The target was the U6 snRNA-associated Sm-like protein LSm8 from Sordariaceae: MSAGLVNSYLNKKVCIITVDGRTLVGTLISVDMSTNVFLQRAVERVIRSPDDDEPSAEIELGTHMIRGDTVCLVGLVDEPLDESIDWTKVKGATIGTTKH

The starting design was a minibinder of 72 residues: SPPLFFVKAKSVDADEEKKTATAETPNGVIVEFRIDDDGRLVVRIKGRVITFTEKVKKQTVDEDNTLYFLDD

Predicted structure:
Amino acid sequence: MSAGLVNSYLNKKVCIITVDGRTLVGTLISVDMSTNVFLQRAVERVIRSPDDDEPSAEIELGTHMIRGDTVCLVGLVDEPLDESIDWTKVKGATIGTTKH
Amino acid sequence: SPPLFFVKAKSVDADEEKKTATAETPNGVIVEFRIDDDGRLVVRIKGRVITFTEKVKKQTVDEDNTLYFLDD
Repeated sequence: MSAGLVNSYLNKKVCIITVDGRTLVGTLISVDMSTNVFLQRAVERVIRSPDDDEPSAEIELGTHMIRGDTVCLVGLVDEPLDESIDWTKVKGATIGTTKH
Repeated sequence: SPPLFFVKAKSVDADEEKKTATAETPNGVIVEFRIDDDGRLVVRIKGRVITFTEKVKKQTVDEDNTLYFLDD
């Protein structure tokens, strides 16, 4: 099931949330027999808390492997929308509080 | 068509009417999900909140505890 689902995302830009809370974005180029995921032109997006004065960042990782057991969520990226956003200016997490 | 998001979990407790879910990852991390009023997926993990720009309409869970978020 999971390998077949991941195959439908091949060659598409994906966003992966890891179990330690990292956000990884890149083009899905392969999934191996151990369910490791390989991304091309991957970046890690470090999205700061709204209370943090330091800007968010995109850290270039290049071709990057993610162990299957560390994957929390996989999502398809809307590339036009994603490319229109300056991710260094995005702040997102409201850690430990309910806002909205 | 494939889902917009999927989550592989050891367990999932989903409430389709409230559009919420709680999942435990295979290594024991608790992750909370909800679809907000704008149709966006909101993920809470380890004190972080991540809101995705893509819109989803429903969630479903399969027999293998894979949670899917769908735009149809």

The site centered on the target's strands, including I17 and the stretch from C72 to L76, flanked by a helix carrying L5 and Y9 and a loop carrying V19. The binder's first strand paired with the target, its L4 and F6 making backbone hydrogen bonds to L76 and V74. Around that pairing, binder F5, V7 and F52 rested on target L73, and binder T25, V29 and V45's predecessor, I45, gathered on target V19. All structures here were computed, and every change in binding is a prediction that was not measured.

Each trial edited the best design so far, called the parent sequence. Edited positions always belong to the binder.

Trial 1 combined N to I at position 27, R to T at position 48 and F to Y at position 52, and was predicted to weaken binding. In the parent sequence, N27 grazed target V19, R48 hydrogen-bonded to the backbone of target G21, and F52 lay against target I17 and L73. The variant could not be placed reliably on the target, so its contacts were unknown. A shorter side chain at 48 or a hydroxyl in the greasy patch at 52 could have been costly, but the effects could not be separated.

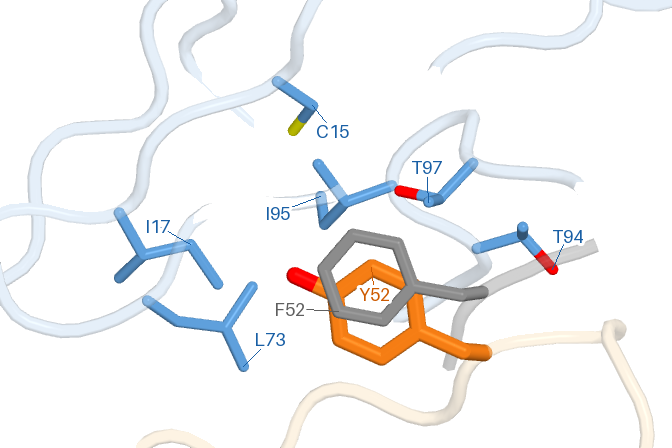
F to Y at position 52 near target C15, I17 and L73, with the old side chain in gray, the new one in orange and target residues in blue. Dashes in these pictures mark polar contacts in a single prediction; some don't hold up in repeat predictions, and the text doesn't count them.

Trial 2 changed P to K at position 3, and predicted affinity was lower. The proline, in the loop before the first strand, had packed on target L5 and made a backbone hydrogen bond to target Y9. Lysine kept the bond but gave up the packing. A compact, rigid ring probably suited this nonpolar spot better than a flexible, charged chain.

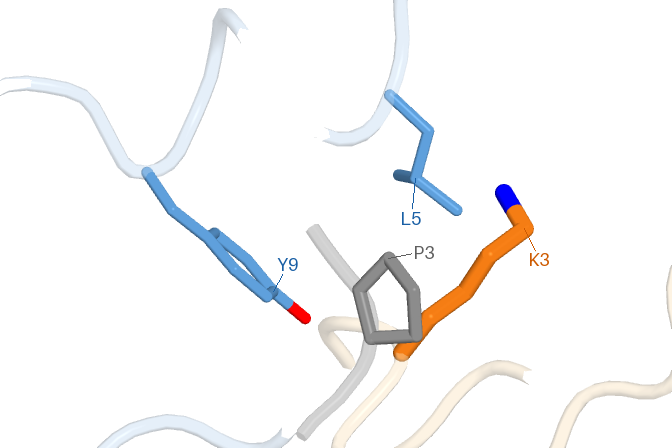
P to K at position 3, with target L5 and Y9.

In trial 3, T to R at position 66 left predicted binding about the same. Threonine, on the seventh strand, had no consistent contact with the target, and arginine only brushed target M1 and S2. Elsewhere, binder K8 gained hydrogen bonds to the backbone of target G68 and C72. These additions brought no evident benefit, and the edit was not kept.

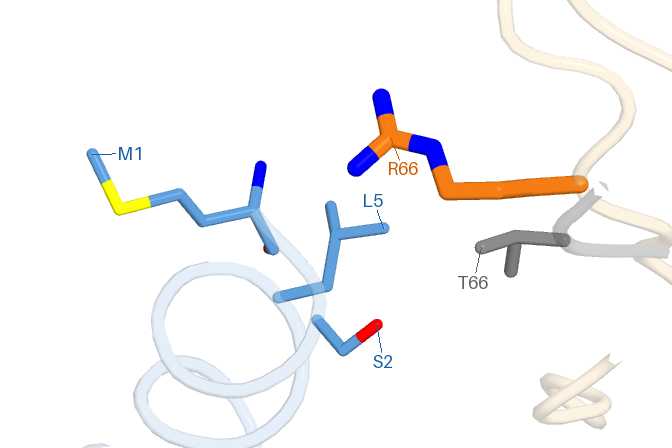
T to R at position 66, with target M1, S2 and L5.

Trial 4, V to Y at position 43, gave a predicted loss. Valine, on the fourth strand, had only just reached target L73. Tyrosine packed on target I17, but the binder shifted on the target and its own I50 lost contact with that same residue. The large ring seems to have displaced an existing partner of I17.

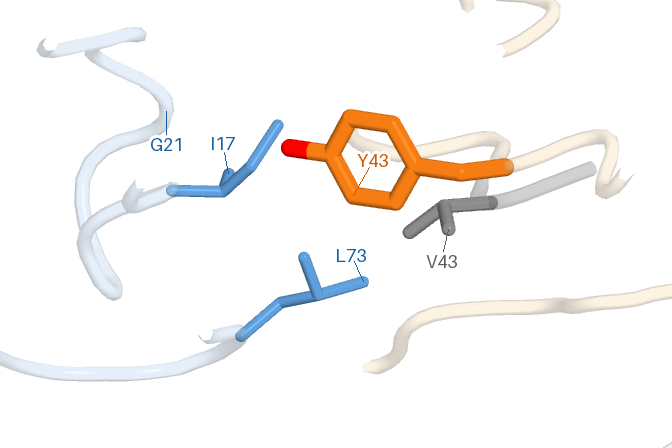
V to Y at position 43, with target I17, G21 and L73.

Trial 5 brought together P to L at position 2, I to V at position 45 and E to Q at position 54, and was predicted to strengthen binding. Proline had only skimmed target S8 and Y9, whereas leucine packed on both and on target L76. On the fourth strand, valine retained isoleucine's contact with target V19 but no longer reached C72. Glutamate had barely met target D78, while glutamine lay against it and hydrogen-bonded to the backbone of target L76.

More nonpolar contact at position 2 and the removal of a negative charge beside an aspartate were both plausible contributors, although no edit could be credited alone. All three entered the parent sequence.

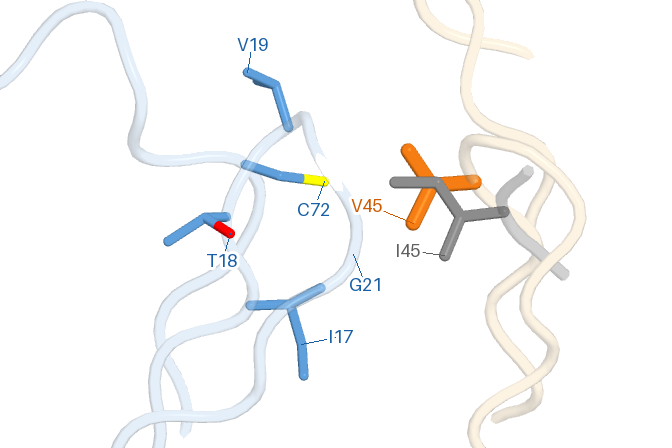
I to V at position 45, with target I17, V19 and C72.

Trial 6 changed Y to F at position 68, with essentially no change in predicted affinity. In this parent sequence the tyrosine, on the seventh strand, had no stable hold on the target, and phenylalanine settled against target L5. Neither the hydroxyl nor the added packing appeared to matter much. Tyrosine stayed.

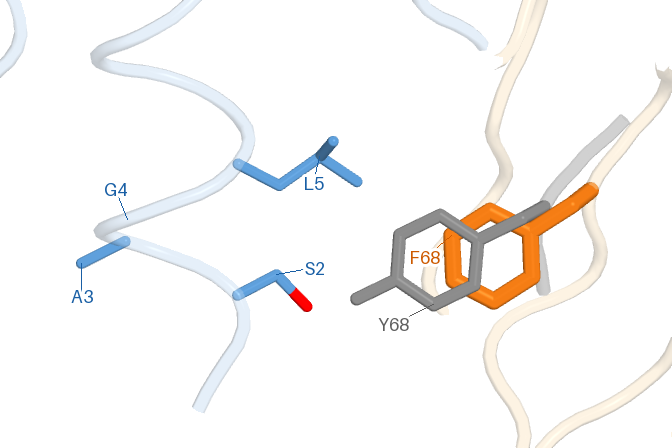
Y to F at position 68, with target S2, A3, G4 and L5.

In trial 7, L to M at position 2 was likewise predicted to be neutral. Both side chains lay against target S8, Y9 and L76. They are hydrophobic and similar in size, so this loop position apparently accepted either a branched or a straight chain. Leucine was retained.

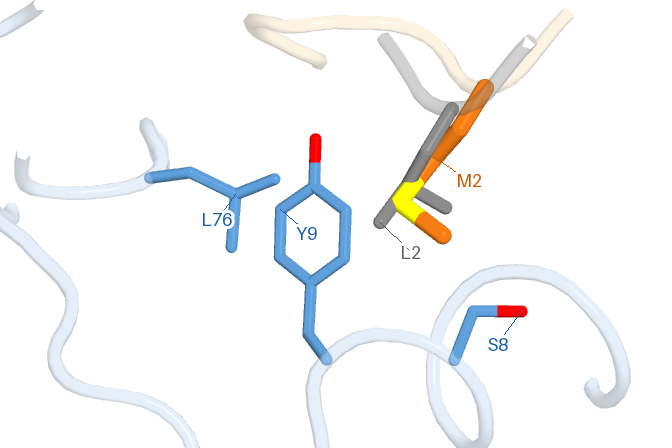
L to M at position 2, with target S8, Y9 and L76.

Trial 8, K to G at position 46, produced a predicted gain. The lysine sat in the loop between the fourth and fifth strands and lightly touched target V19 and D20. Glycine was just as loosely engaged, though it also approached target G21, and elsewhere binder L2 picked up target K12. The local contacts did little to explain the result. Glycine allows backbone angles that other residues disfavor, so it may have eased the turn. The edit was carried forward.

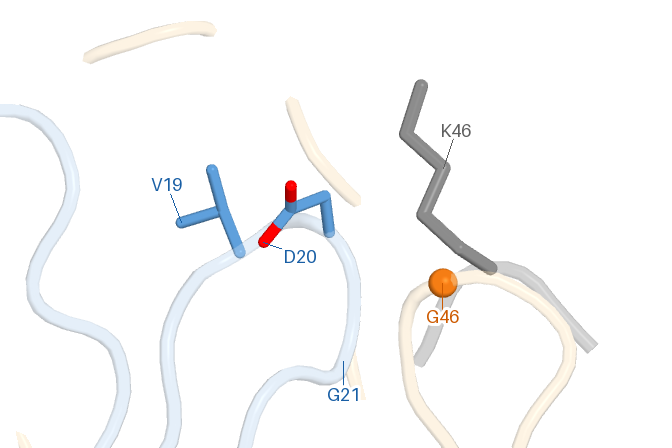
K to G at position 46, with target V19, D20 and G21.

Trial 9 changed R to Y at position 48 and was predicted to weaken binding. The arginine, on the fifth strand, now packed on target G21, and tyrosine did the same, so the contacts offered no explanation. Arginine's flexibility, or its positive charge in the neighborhood of target D20, may have been what the ring could not replace.

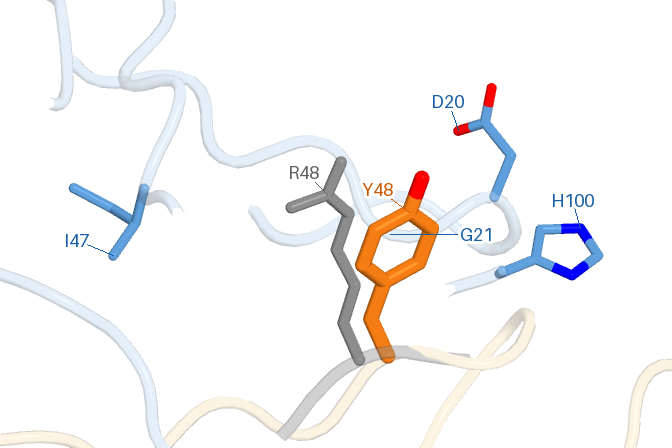
R to Y at position 48, with target D20, G21 and I47.

With I to E at position 50 in trial 10, predicted affinity was far lower. Both residues reached from the fifth strand to target I17, so the partner was unchanged while the chemistry was very different. A carboxylate pressed against a hydrocarbon side chain gives up water and receives no hydrogen bond in return. That cost was the likely source of the loss.

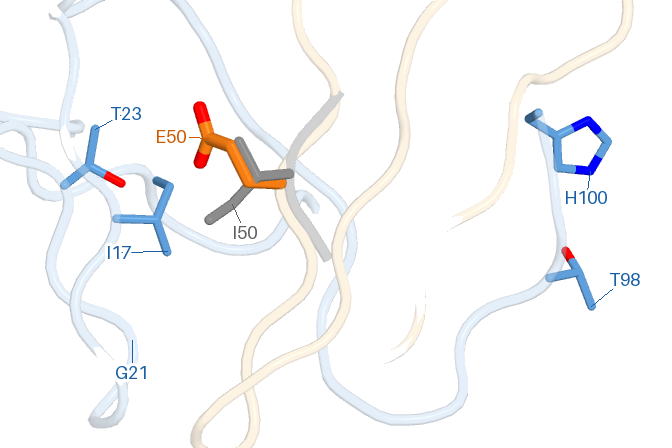
I to E at position 50, with target I17, G21 and T23.

Trial 11, V to I at position 31, gave a large predicted loss. Isoleucine, like valine, packed on target C72 from the third strand. However, binder T25 came away from target V19, and binder L2 from target S8. The space over C72 was probably so tight that a single extra carbon disturbed the fit further afield. An edit that is conservative in chemistry need not be conservative in shape.

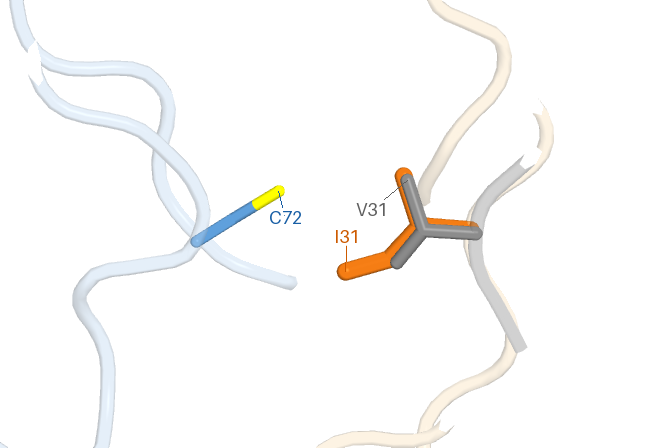
V to I at position 31, with target C72.

Trial 12 changed T to P at position 53, and predicted affinity was higher. Threonine, in the loop after the fifth strand, had made only glancing contact with target L81 and I85. Proline nestled against both and also against target W87. Its nonpolar ring probably suited this hydrophobic cluster better than a hydroxyl did, and it may also have stiffened the loop. P53 joined the parent sequence.

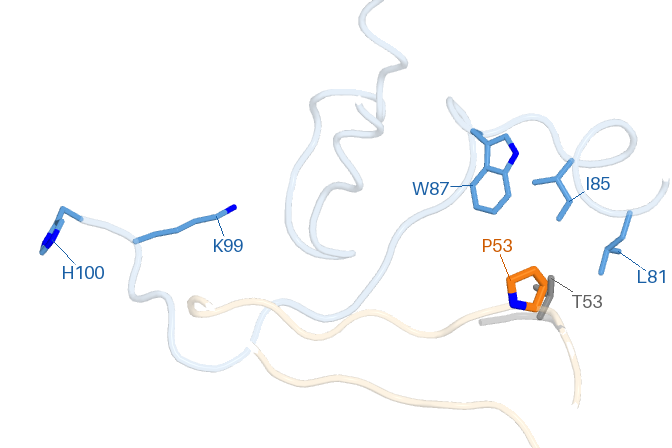
T to P at position 53, with target L81, I85 and W87.

In trial 13, L to Y at position 41 was predicted to weaken binding sharply. Leucine, on the fourth strand, had hardly touched target L73. Tyrosine packed on it, but binder P53 lost its contacts with target I85 and W87. The ring may have been too bulky for the space, gaining a local contact at the expense of the wider fit.

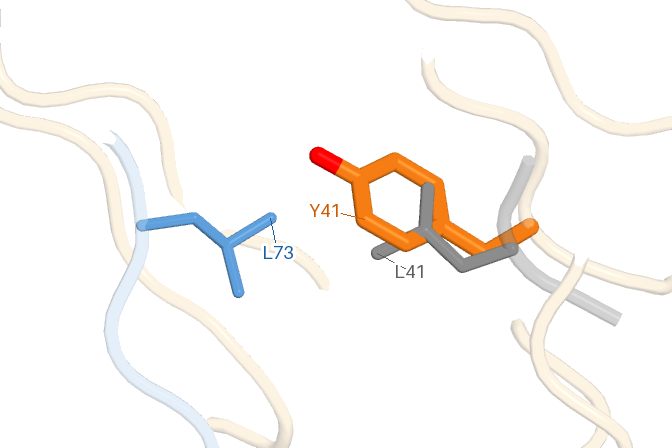
L to Y at position 41, with target L73.

Trial 14, F to L at position 6, resulted in a predicted loss. From the first strand, phenylalanine had packed among target L5, V6, Y9 and V74. Leucine preserved the backbone hydrogen bond to V74 and the contacts with the helix, but no longer packed on V74. Binder L2 also slipped off target S8 and K12. A large nonpolar ring seemed best able to span the gap between the target's helix and strand.

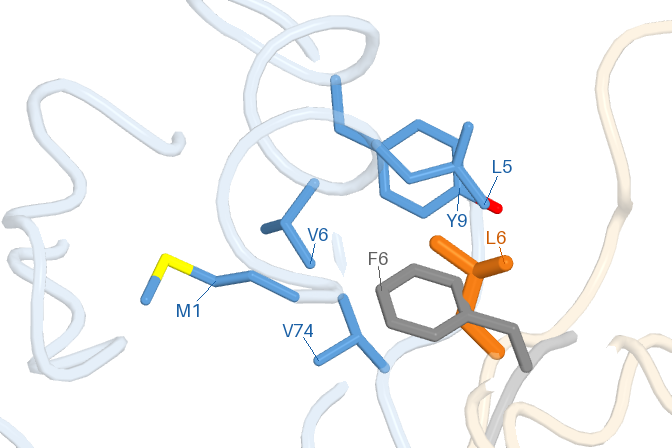
F to L at position 6, with target L5, V6, Y9 and V74.

Trial 15 changed V to Y at position 29, and predicted binding held roughly steady. Either residue packed on target V19 from the third strand, although with tyrosine, binder T25 lost its own contact with V19. This position evidently had room for a ring but gained nothing overall from it. Valine remained.

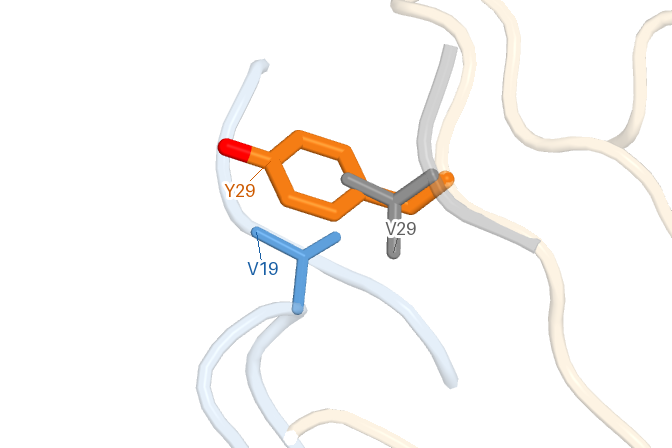
V to Y at position 29, with target V19.

Trial 16 combined V to W at position 29, G to L at position 47 and V to I at position 49, and predicted affinity was lower. Tryptophan maintained the packing on target V19. In the loop, glycine had grazed target G96, and leucine grazed T94 and I95 instead. On the fifth strand, isoleucine packed on target A93, where valine had only skirted A93 to I95. No firm contact was lost at these positions. Replacing a loop glycine may have strained the backbone, or tryptophan may have been too large, but the cause stayed unresolved.

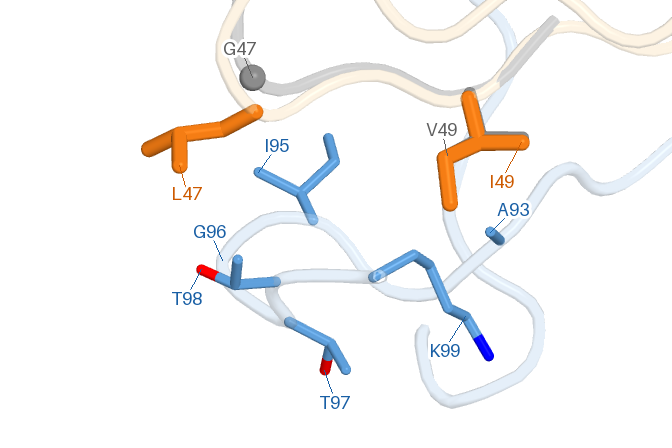
V to I at position 49 and G to L at position 47, with target A93, I95 and G96.

Trial 17, L to I at position 41, gave a predicted loss. Leucine's faint contact with target L73 disappeared. Binder F33 now packed on L73, while binder L2 lost target S8. Since both a larger residue and one of equal size had fared worse here, leucine's particular shape probably mattered, perhaps by arranging the binder side chains around it.

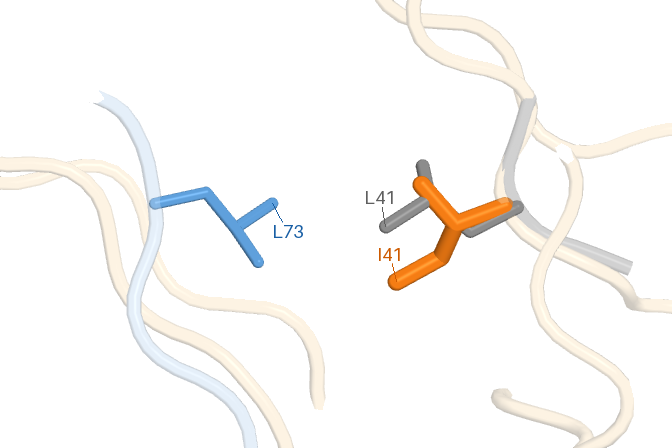
L to I at position 41, with target L73.

Trial 18 made F to H at position 6, V to I at position 7 and F to Y at position 33, and predicted affinity was much lower. Histidine kept phenylalanine's contacts and added a hydrogen bond to target Y9. Isoleucine extended valine's packing on target L73 to V71 and C72. On the third strand, tyrosine turned a slight touch on target L73 into packing and hydrogen-bonded to the backbone of C72. Binder L41 and F69 also gained target L73, and binder V45 gained C72, while binder L2 lost target K12.

The interface thus had more contacts and still fared worse. Burying polar groups in hydrophobic surroundings may have cost more than the new hydrogen bonds repaid, although this trial could not single out an edit.

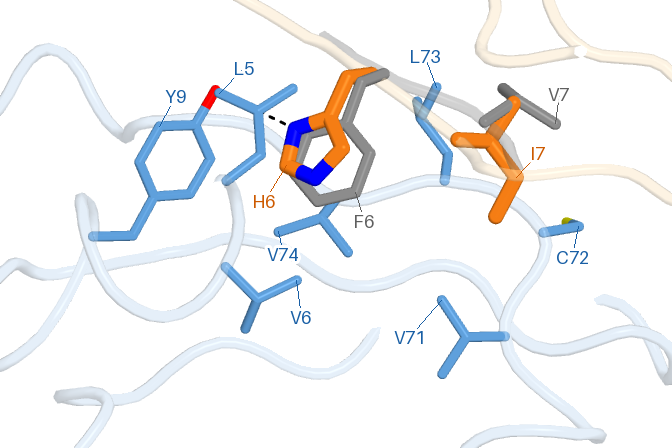
F to H at position 6 and V to I at position 7, with target L5, Y9, C72, L73 and V74.

Trial 19 made V to I at position 7 alone, and predicted affinity was about unchanged. Isoleucine packed on target C72 as well as L73. Binder F33 gained target L73, and binder T25 lost target V19. The edit was not kept, but its neutrality suggested that the loss in trial 18 came from H6, Y33 or the combination of edits.

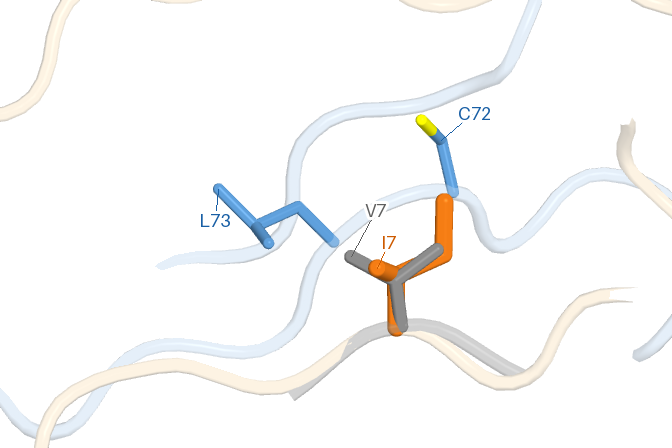
V to I at position 7, with target C72 and L73.

The best design overall was the one from trial 12, carrying L2, V45, G46, P53 and Q54. Its interface was modelled with confidence, and its predicted affinity was far higher than that of the starting design.

Its sequence was: SLPLFFVKAKSVDADEEKKTATAETPNGVIVEFRIDDDGRLVVRVGGRVITFPQKVKKQTVDEDNTLYFLDD

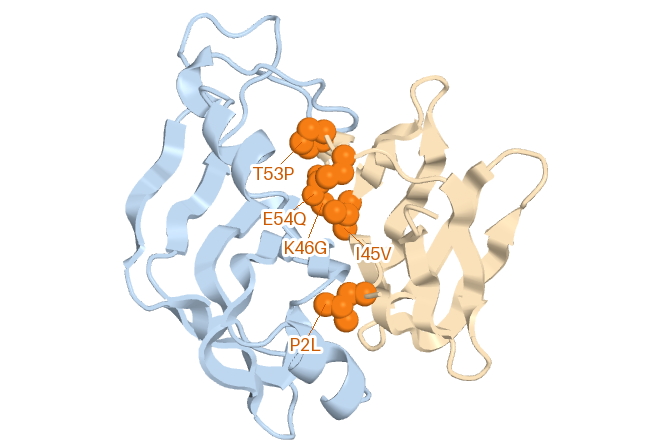
The whole final complex, with the target in pale blue, the binder in pale orange and the side chains that differ from the start as orange spheres.

Taken together, the predictions favored a binder that paired its first strand with target V74 and L76 and surrounded that pairing with closely fitted nonpolar side chains. At the center, they favored phenylalanine at binder position 6 between the target's helix and strand, valine at 31 over target C72, and hydrophobic isoleucine at 50 on target I17. Binder F5, V7 and F52 covered target L73, with leucine preferred nearby at 41 and valine at 43.

At the edges, the predictions favored proline at 3 beside target L5, glycine at 46, arginine at 48 by target G21, and proline at 53 against target L81, I85 and W87. Leucine or methionine served at 2, and neutral Q54 beside target D78 belonged to a favorable group of edits. Positions 7, 29, 66 and 68 tolerated the single edits tried there. The changes to avoid, by these predictions, were a charge against target I17, added bulk at 31, 41 or 43, a smaller side chain at 6, and probably polar rings in the hydrophobic center, even when they brought new hydrogen bonds.